The starting design was an antibody Fv against the bacterial UPF0102 protein ACD_41C00052G0003. It sat across a loop between two target strands and the neighboring helical surface.

Target: MYQRHMTGKRGEDQAVEYLTQHGYAILERNWFKRIGEIDIIARKGDVIYFFEVKTRSGLKYGHPFEAISQYRIRMIKRLGAVYVSDHQLSYRALAVGAIGIVGKQLTCLPNVDIVS

Starting design: VH: EVQLVESGPALVKPTQTLTLTCSFSGFSLKTEVFIASWIRQPPGKALEWLALILSDENNDYITYSSSLKTRLTISKDTSKSQVVLTMTNMDPVDTATYYCARSSETSSNKNGDGFLWGRGTLVTVSS VL: QPVLTQPPSASGTPGQRVTISCSGSSSNFEDLFISWYQQVPGTAPKLLIYGYKKRPSGVPDRFSGSKSATSASLAISGLQSEDEADYYCAAVDFGENLTEVFGGGTKLTVL

Numbering is sequential along each chain. Target Arg34 paired with light Glu100, while target Ile35 lay among hydrophobic side chains from both chains. Light Phe33 covered this loop, and heavy Tyr61 rested against target Arg78 on the helical side. All structures and binding effects here are computed predictions, not measurements.

## Design 1

Heavy glutamate 57 to aspartate, heavy tyrosine 61 to aspartate and light lysine 54 to tyrosine were predicted to impair binding severely. No reliable pose emerged. Tyr61 had lain against target Arg78 and Lys54 against target Phe32, so disturbed packing may have contributed.

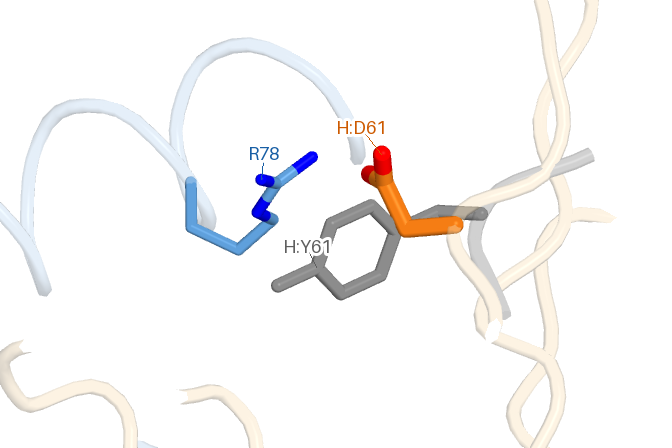
Heavy tyrosine 61 to aspartate is overlaid on the parent pose near target Arg78, with the old side chain gray, the new one orange and the target blue. Here and below, any dashes link polar atoms that lie close in one sampled model; the text counts only contacts that most of the models share.

## Design 2

Heavy tyrosine 61 to alanine, threonine 106 to asparagine and phenylalanine 115 to tryptophan made the Fv far less likely to bind, by the model. The original residues had touched target Arg78, Lys33, Asp86 and Arg34. Without a dependable pose, the cause stayed unclear.

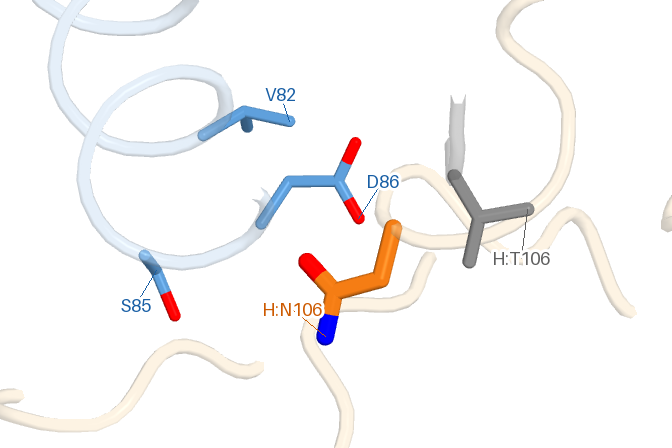
Heavy threonine 106 to asparagine is shown with target Val82, Ser85 and Asp86.

## Design 3

With heavy tyrosine 61 to glycine, light phenylalanine 33 to proline and light glycine 51 to threonine, the Fv was predicted to bind more weakly. Gly61 lost target Arg78, and Pro33 reached only target Ile35 and Gly36. New contacts from Thr51 to target Phe32, Lys33 and Glu37 apparently could not replace two aromatic rings.

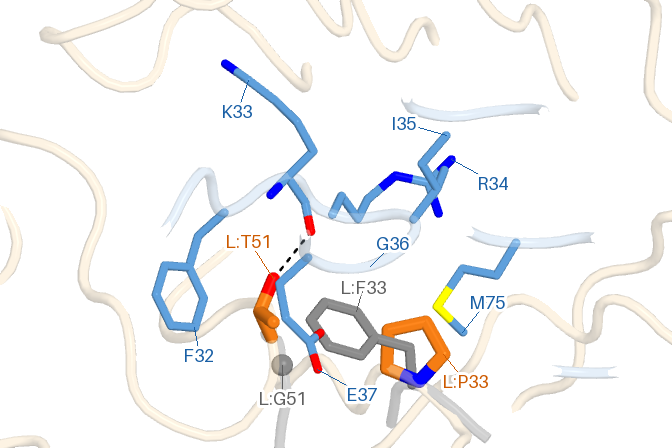
Light phenylalanine 33 to proline and glycine 51 to threonine appear beside target Phe32 through Glu37.

## Design 4

Light aspartate 31 to leucine and glycine 51 to valine were predicted to destabilize the complex greatly. Asp31 had rested on target Tyr71, and Gly51 had grazed target Phe32. The variant could not be placed reliably, leaving the loss unexplained.

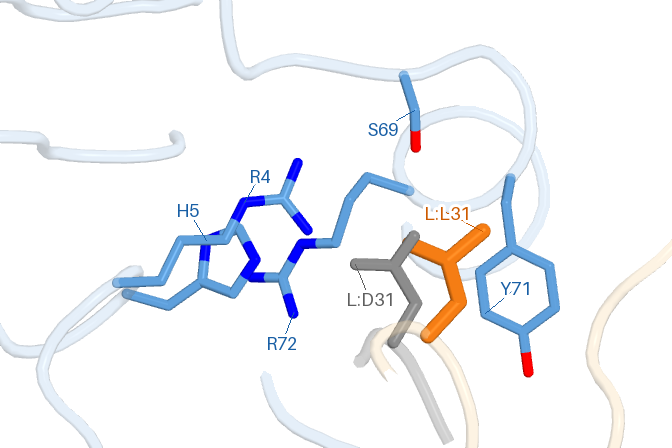
Light aspartate 31 to leucine is overlaid on the parent pose near target Arg4 and Tyr71.

## Design 5

Heavy lysine 110 to proline and light glycine 95 to threonine were predicted to improve binding, and both entered the parent sequence. Contacts did not explain the gain. Heavy position 110 still had no steady partner, and Thr95 kept the backbone hydrogen bond to target Arg74. Stiffer binder loops are one possibility.

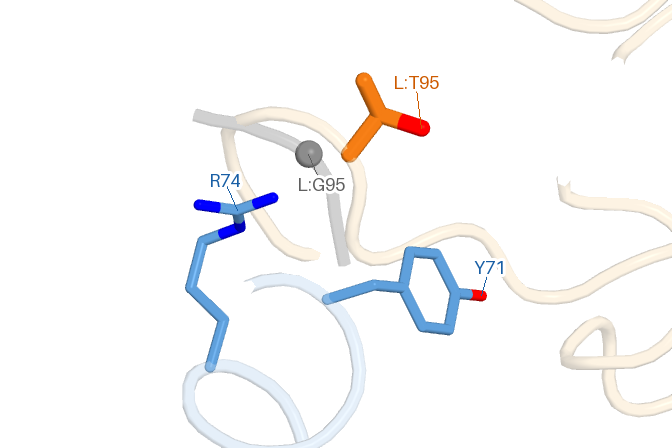
Light glycine 95 to threonine is shown with target Tyr71 and Arg74.

## Design 6

Heavy phenylalanine 115 to methionine accompanied light aspartate 31 to glycine, phenylalanine 94 to asparagine and leucine 98 to isoleucine. This design was predicted to bind more tightly and became the parent sequence.

The pose shifted. Where Phe94 had spread over the helical surface, the Asn94 amide hydrogen-bonded to target Tyr71 and the target Ile35 backbone. Ile98 settled against target Ile35 and Met75, Met115 kept target Arg34, and Gly31 left target Tyr71, which gained a hydrogen bond from heavy Tyr61. The fit probably improved, though no single edit could be credited.

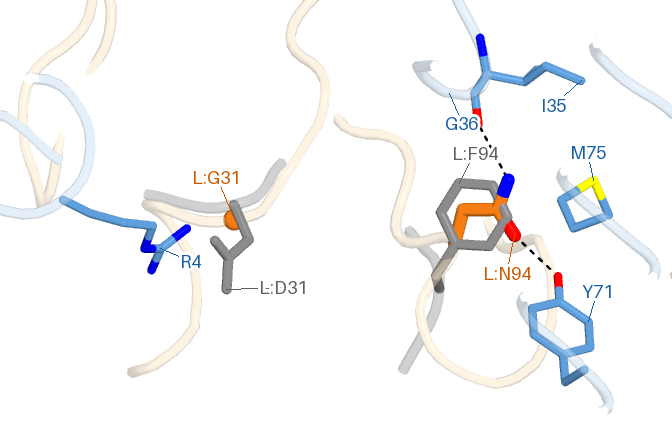
Light phenylalanine 94 to asparagine and aspartate 31 to glycine appear near target Arg4, Ile35 and Tyr71, with the old binder overlaid on the new pose.

## Design 7

Heavy glutamate 32 to leucine and light asparagine 94 to threonine were predicted to impair binding greatly. Heavy position 32 still only brushed target Ser85. Thr94 lost the hydrogen bond to the target Ile35 backbone, and heavy Tyr61 lost its bond to target Tyr71, suggesting that this polar network mattered.

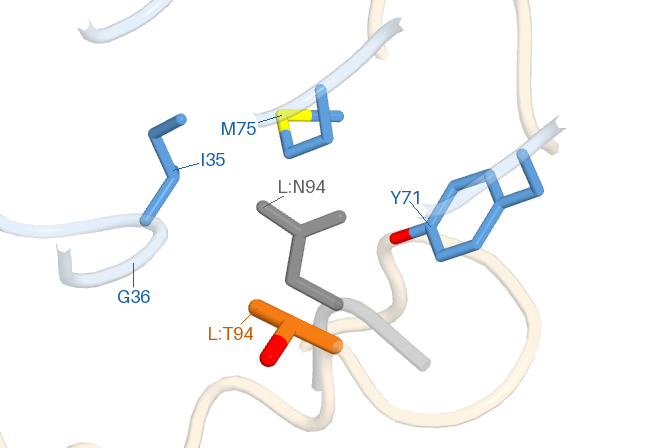
Light asparagine 94 to threonine is shown with target Ile35, Tyr71 and Met75.

## Design 8

Four light-chain edits, glycine 51 to aspartate, valine 92 to arginine, glutamate 96 to glycine and isoleucine 98 to tyrosine, left the Fv much less likely to bind, by the model. No trustworthy pose remained. Val92 and Ile98 had both touched target Ile35, where larger, more polar replacements may have fitted poorly.

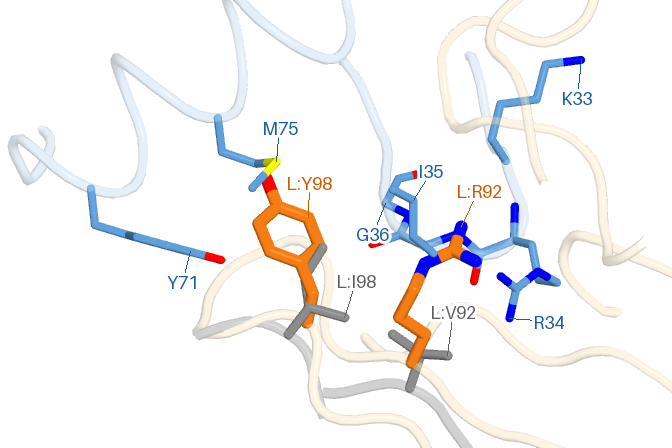
Light isoleucine 98 to tyrosine and valine 92 to arginine are overlaid on the parent pose near target Arg34, Ile35 and Met75.

## Design 9

Heavy serine 37 to aspartate and leucine 54 to isoleucine left predicted binding about the same and were not kept. Asp37 formed a salt bridge with target Arg34, while Ile54 traded target Arg78 for Ile35 and Met75. Losing the hydrogen bond between heavy Tyr61 and target Tyr71 may have offset any gain.

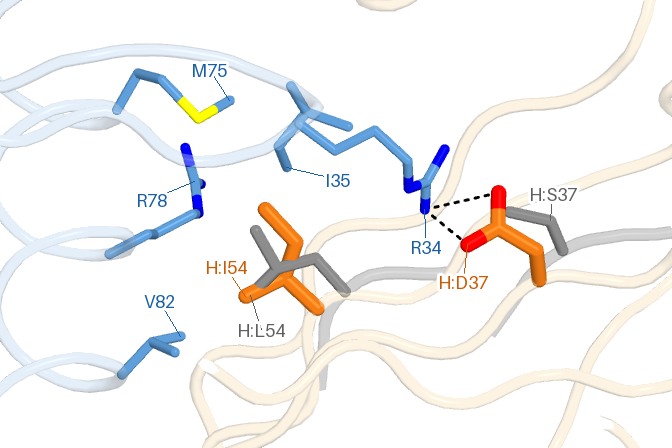
Heavy leucine 54 to isoleucine and serine 37 to aspartate appear with target Arg34, Ile35, Met75 and Arg78.

## Design 10

Heavy tyrosine 61 to histidine, light glutamate 30 to alanine and light tyrosine 50 to phenylalanine were predicted to destabilize the complex sharply. The shorter His61 lost target Met75 and the hydrogen bond to target Tyr71. Phe50 lost target Phe32, and Ala30 exchanged target Met1 for Tyr2 and His5. Any of these could have contributed.

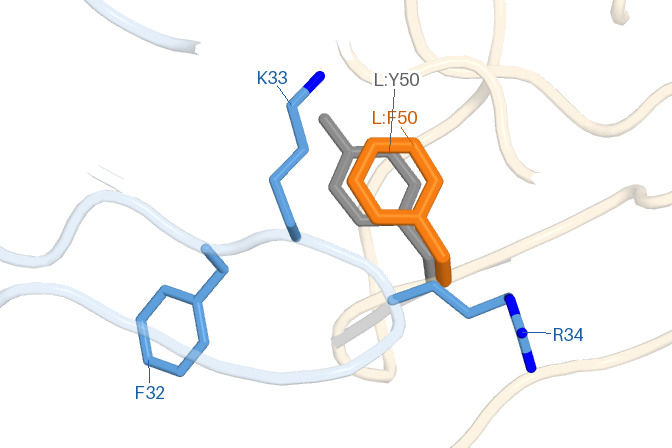
Light tyrosine 50 to phenylalanine is shown with target Phe32, Lys33 and Arg34.

## Design 11

After heavy isoleucine 35 to valine and light glutamate 30 to aspartate, the Fv was predicted to bind more weakly. Each side chain lost one carbon, and apparently some useful reach. Val35 gave up close packing against target Ile35 and Val82, while Asp30 lost the hydrogen bond to the target Met1 backbone.

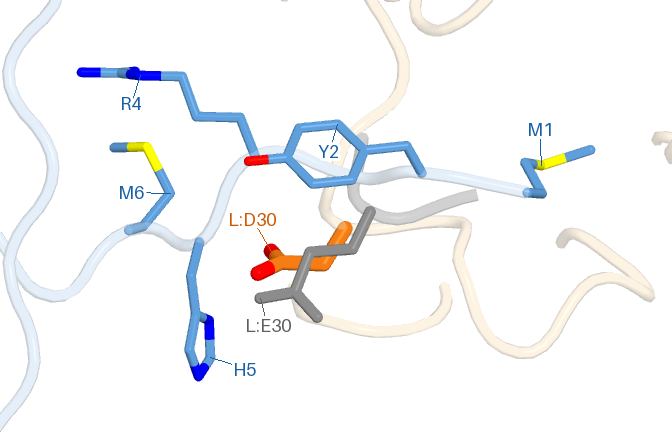
Light glutamate 30 to aspartate appears near target Met1, Arg4 and His5.

## Design 12

Heavy aspartate 56 to leucine, serine 103 to aspartate and aspartate 113 to serine were predicted to stabilize the complex, and all joined the parent sequence. Leu56 lay against target Arg78, whose long side chain offers nonpolar surface that aspartate had only grazed. Asp103 turned a hydrogen bond with target Arg34 into a salt bridge. Either could have helped, while Ser113 made no lasting contact.

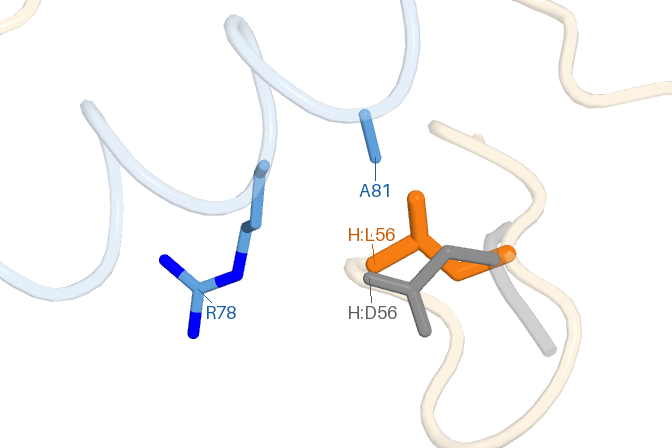
Heavy aspartate 56 to leucine is shown with target Arg78 and Ala81.

## Design 13

Heavy asparagine 58 to aspartate, heavy glycine 114 to aspartate and light asparagine 97 to lysine scarcely changed predicted binding and were dropped. Before and after, neither heavy position engaged the target, and light position 97 only skimmed target Tyr71.

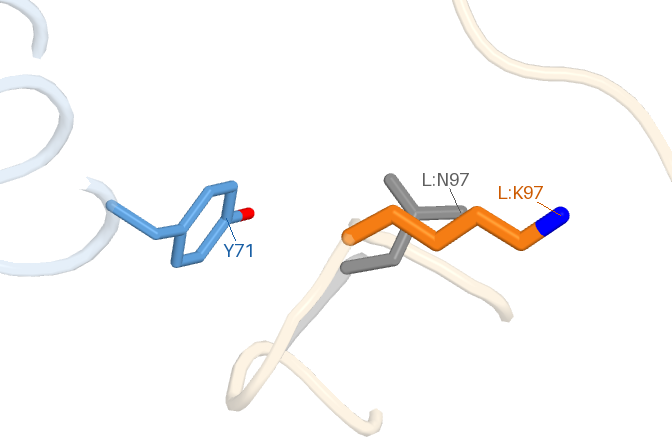
Light asparagine 97 to lysine appears beside target Tyr71.

## Design 14

With heavy asparagine 59 to aspartate, light phenylalanine 33 to leucine and light asparagine 97 to lysine, the Fv was about as likely to bind, by the model, so the parent sequence stayed. Asp59 gained a salt bridge with target Arg78. Leu33 lost target Glu37 but preserved the ring's other contacts, and Lys97 remained peripheral.

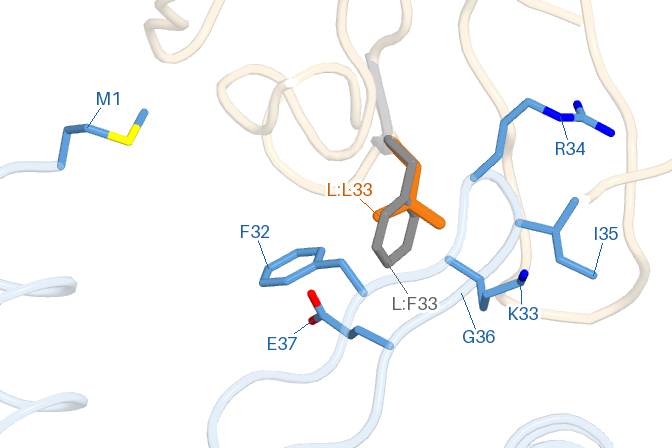
Light phenylalanine 33 to leucine is shown with target Phe32 through Glu37.

## Design 15

Heavy threonine 106 to aspartate, light phenylalanine 33 to leucine and light lysine 54 to arginine were predicted to leave binding roughly unchanged and were not retained. Asp106 lost target Asp86, Leu33 held only target Ile35, and Arg54 kept target Phe32. The lost contacts seemed dispensable in this combination.

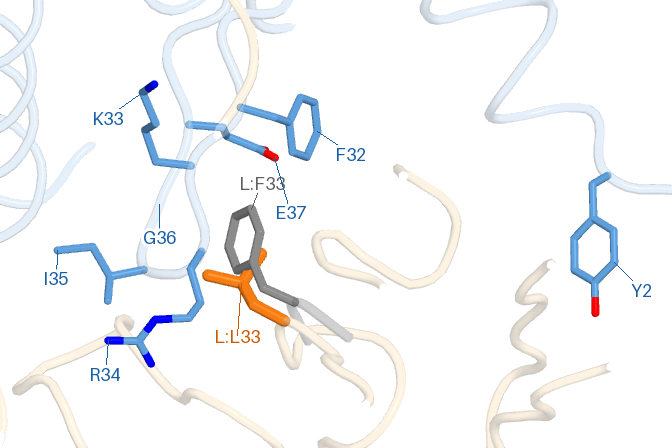
Light phenylalanine 33 to leucine appears with target Tyr2 and Phe32 through Glu37.

## Design 16

Light glycine 31 to phenylalanine, valine 92 to glutamate and asparagine 97 to aspartate were predicted to impair binding. Glu92 exchanged packing against target Ile35 for a salt bridge with target Arg34. Phe31 and Asp97 gained backbone hydrogen bonds to target Arg4 and Tyr71. However, light Phe33 lost target Ile35 and light Asn94 lost its bond to target Tyr71, which probably cost more.

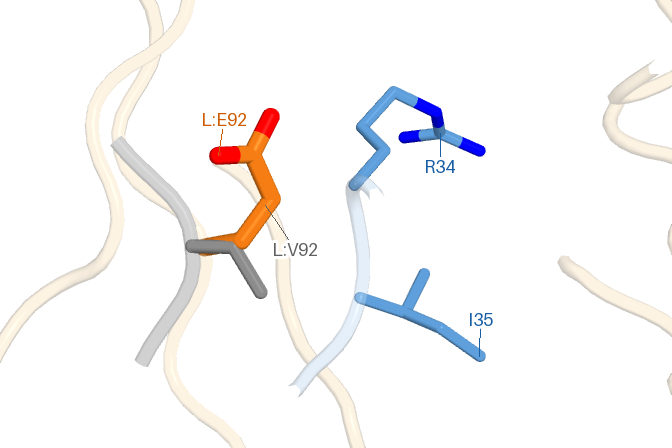
Light valine 92 to glutamate is shown with target Arg34 and Ile35.

## Design 17

Heavy methionine 115 to glutamine, with light glycine 51 to isoleucine, lysine 54 to phenylalanine and valine 92 to tyrosine, gave an Fv predicted to bind more weakly. Gln115 kept target Arg34, and Ile51 and Phe54 touched target Phe32, which light Phe33 lost. Tyr92 left target Ile35 for Arg34, again suggesting that valine's packing was worth more than another polar contact.

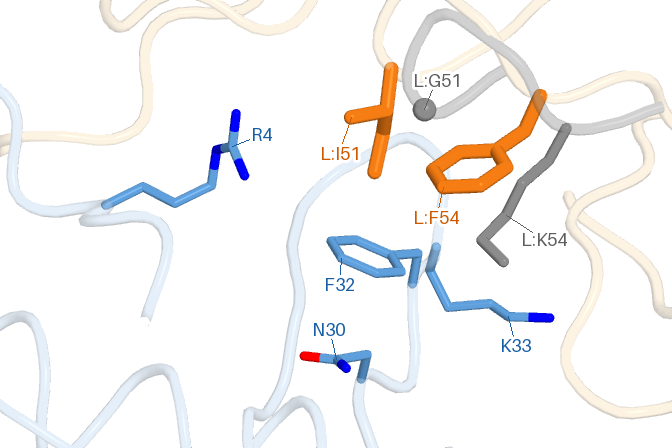
Light glycine 51 to isoleucine and lysine 54 to phenylalanine appear near target Asn30, Phe32 and Lys33.

## What the predictions favor

Design 12 was the best overall, carrying the edits of designs 5, 6 and 12. It was predicted to bind far more tightly than the starting design, with a confidently modelled interface.

Final design: VH: EVQLVESGPALVKPTQTLTLTCSFSGFSLKTEVFIASWIRQPPGKALEWLALILSLENNDYITYSSSLKTRLTISKDTSKSQVVLTMTNMDPVDTATYYCARDSETSSNPNGSGMLWGRGTLVTVSS VL: QPVLTQPPSASGTPGQRVTISCSGSSSNFEGLFISWYQQVPGTAPKLLIYGYKKRPSGVPDRFSGSKSATSASLAISGLQSEDEADYYCAAVDNTENITEVFGGGTKLTVL

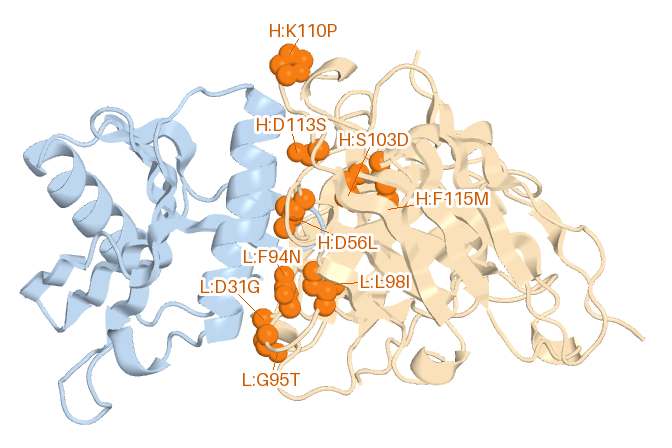
The final complex is shown with the target pale blue, the binder pale orange and side chains that differ from the start as orange spheres.

The predictions favor meeting target Arg34 with acidic heavy Asp103 and light Glu100, supported by heavy Ser37 and Met115. Target Ile35 suits a hydrophobic surround of heavy Ile35 and light Phe33, Val92 and Ile98, with leucine apparently tolerated at light position 33. On the helical side, they favor hydrogen bonds to target Tyr71 from heavy Tyr61 and light Asn94, and nonpolar packing against target Arg78 from heavy Leu54 and Leu56.

Because edits always came in groups, advice on single positions is inferred. The predictions argue against replacing heavy Tyr61 or light Asn94, shortening heavy Ile35, enlarging light Gly51, or putting bulky or charged residues at light position 92. Extra salt bridges did not reliably improve predicted binding, particularly when existing packing or hydrogen bonds were lost.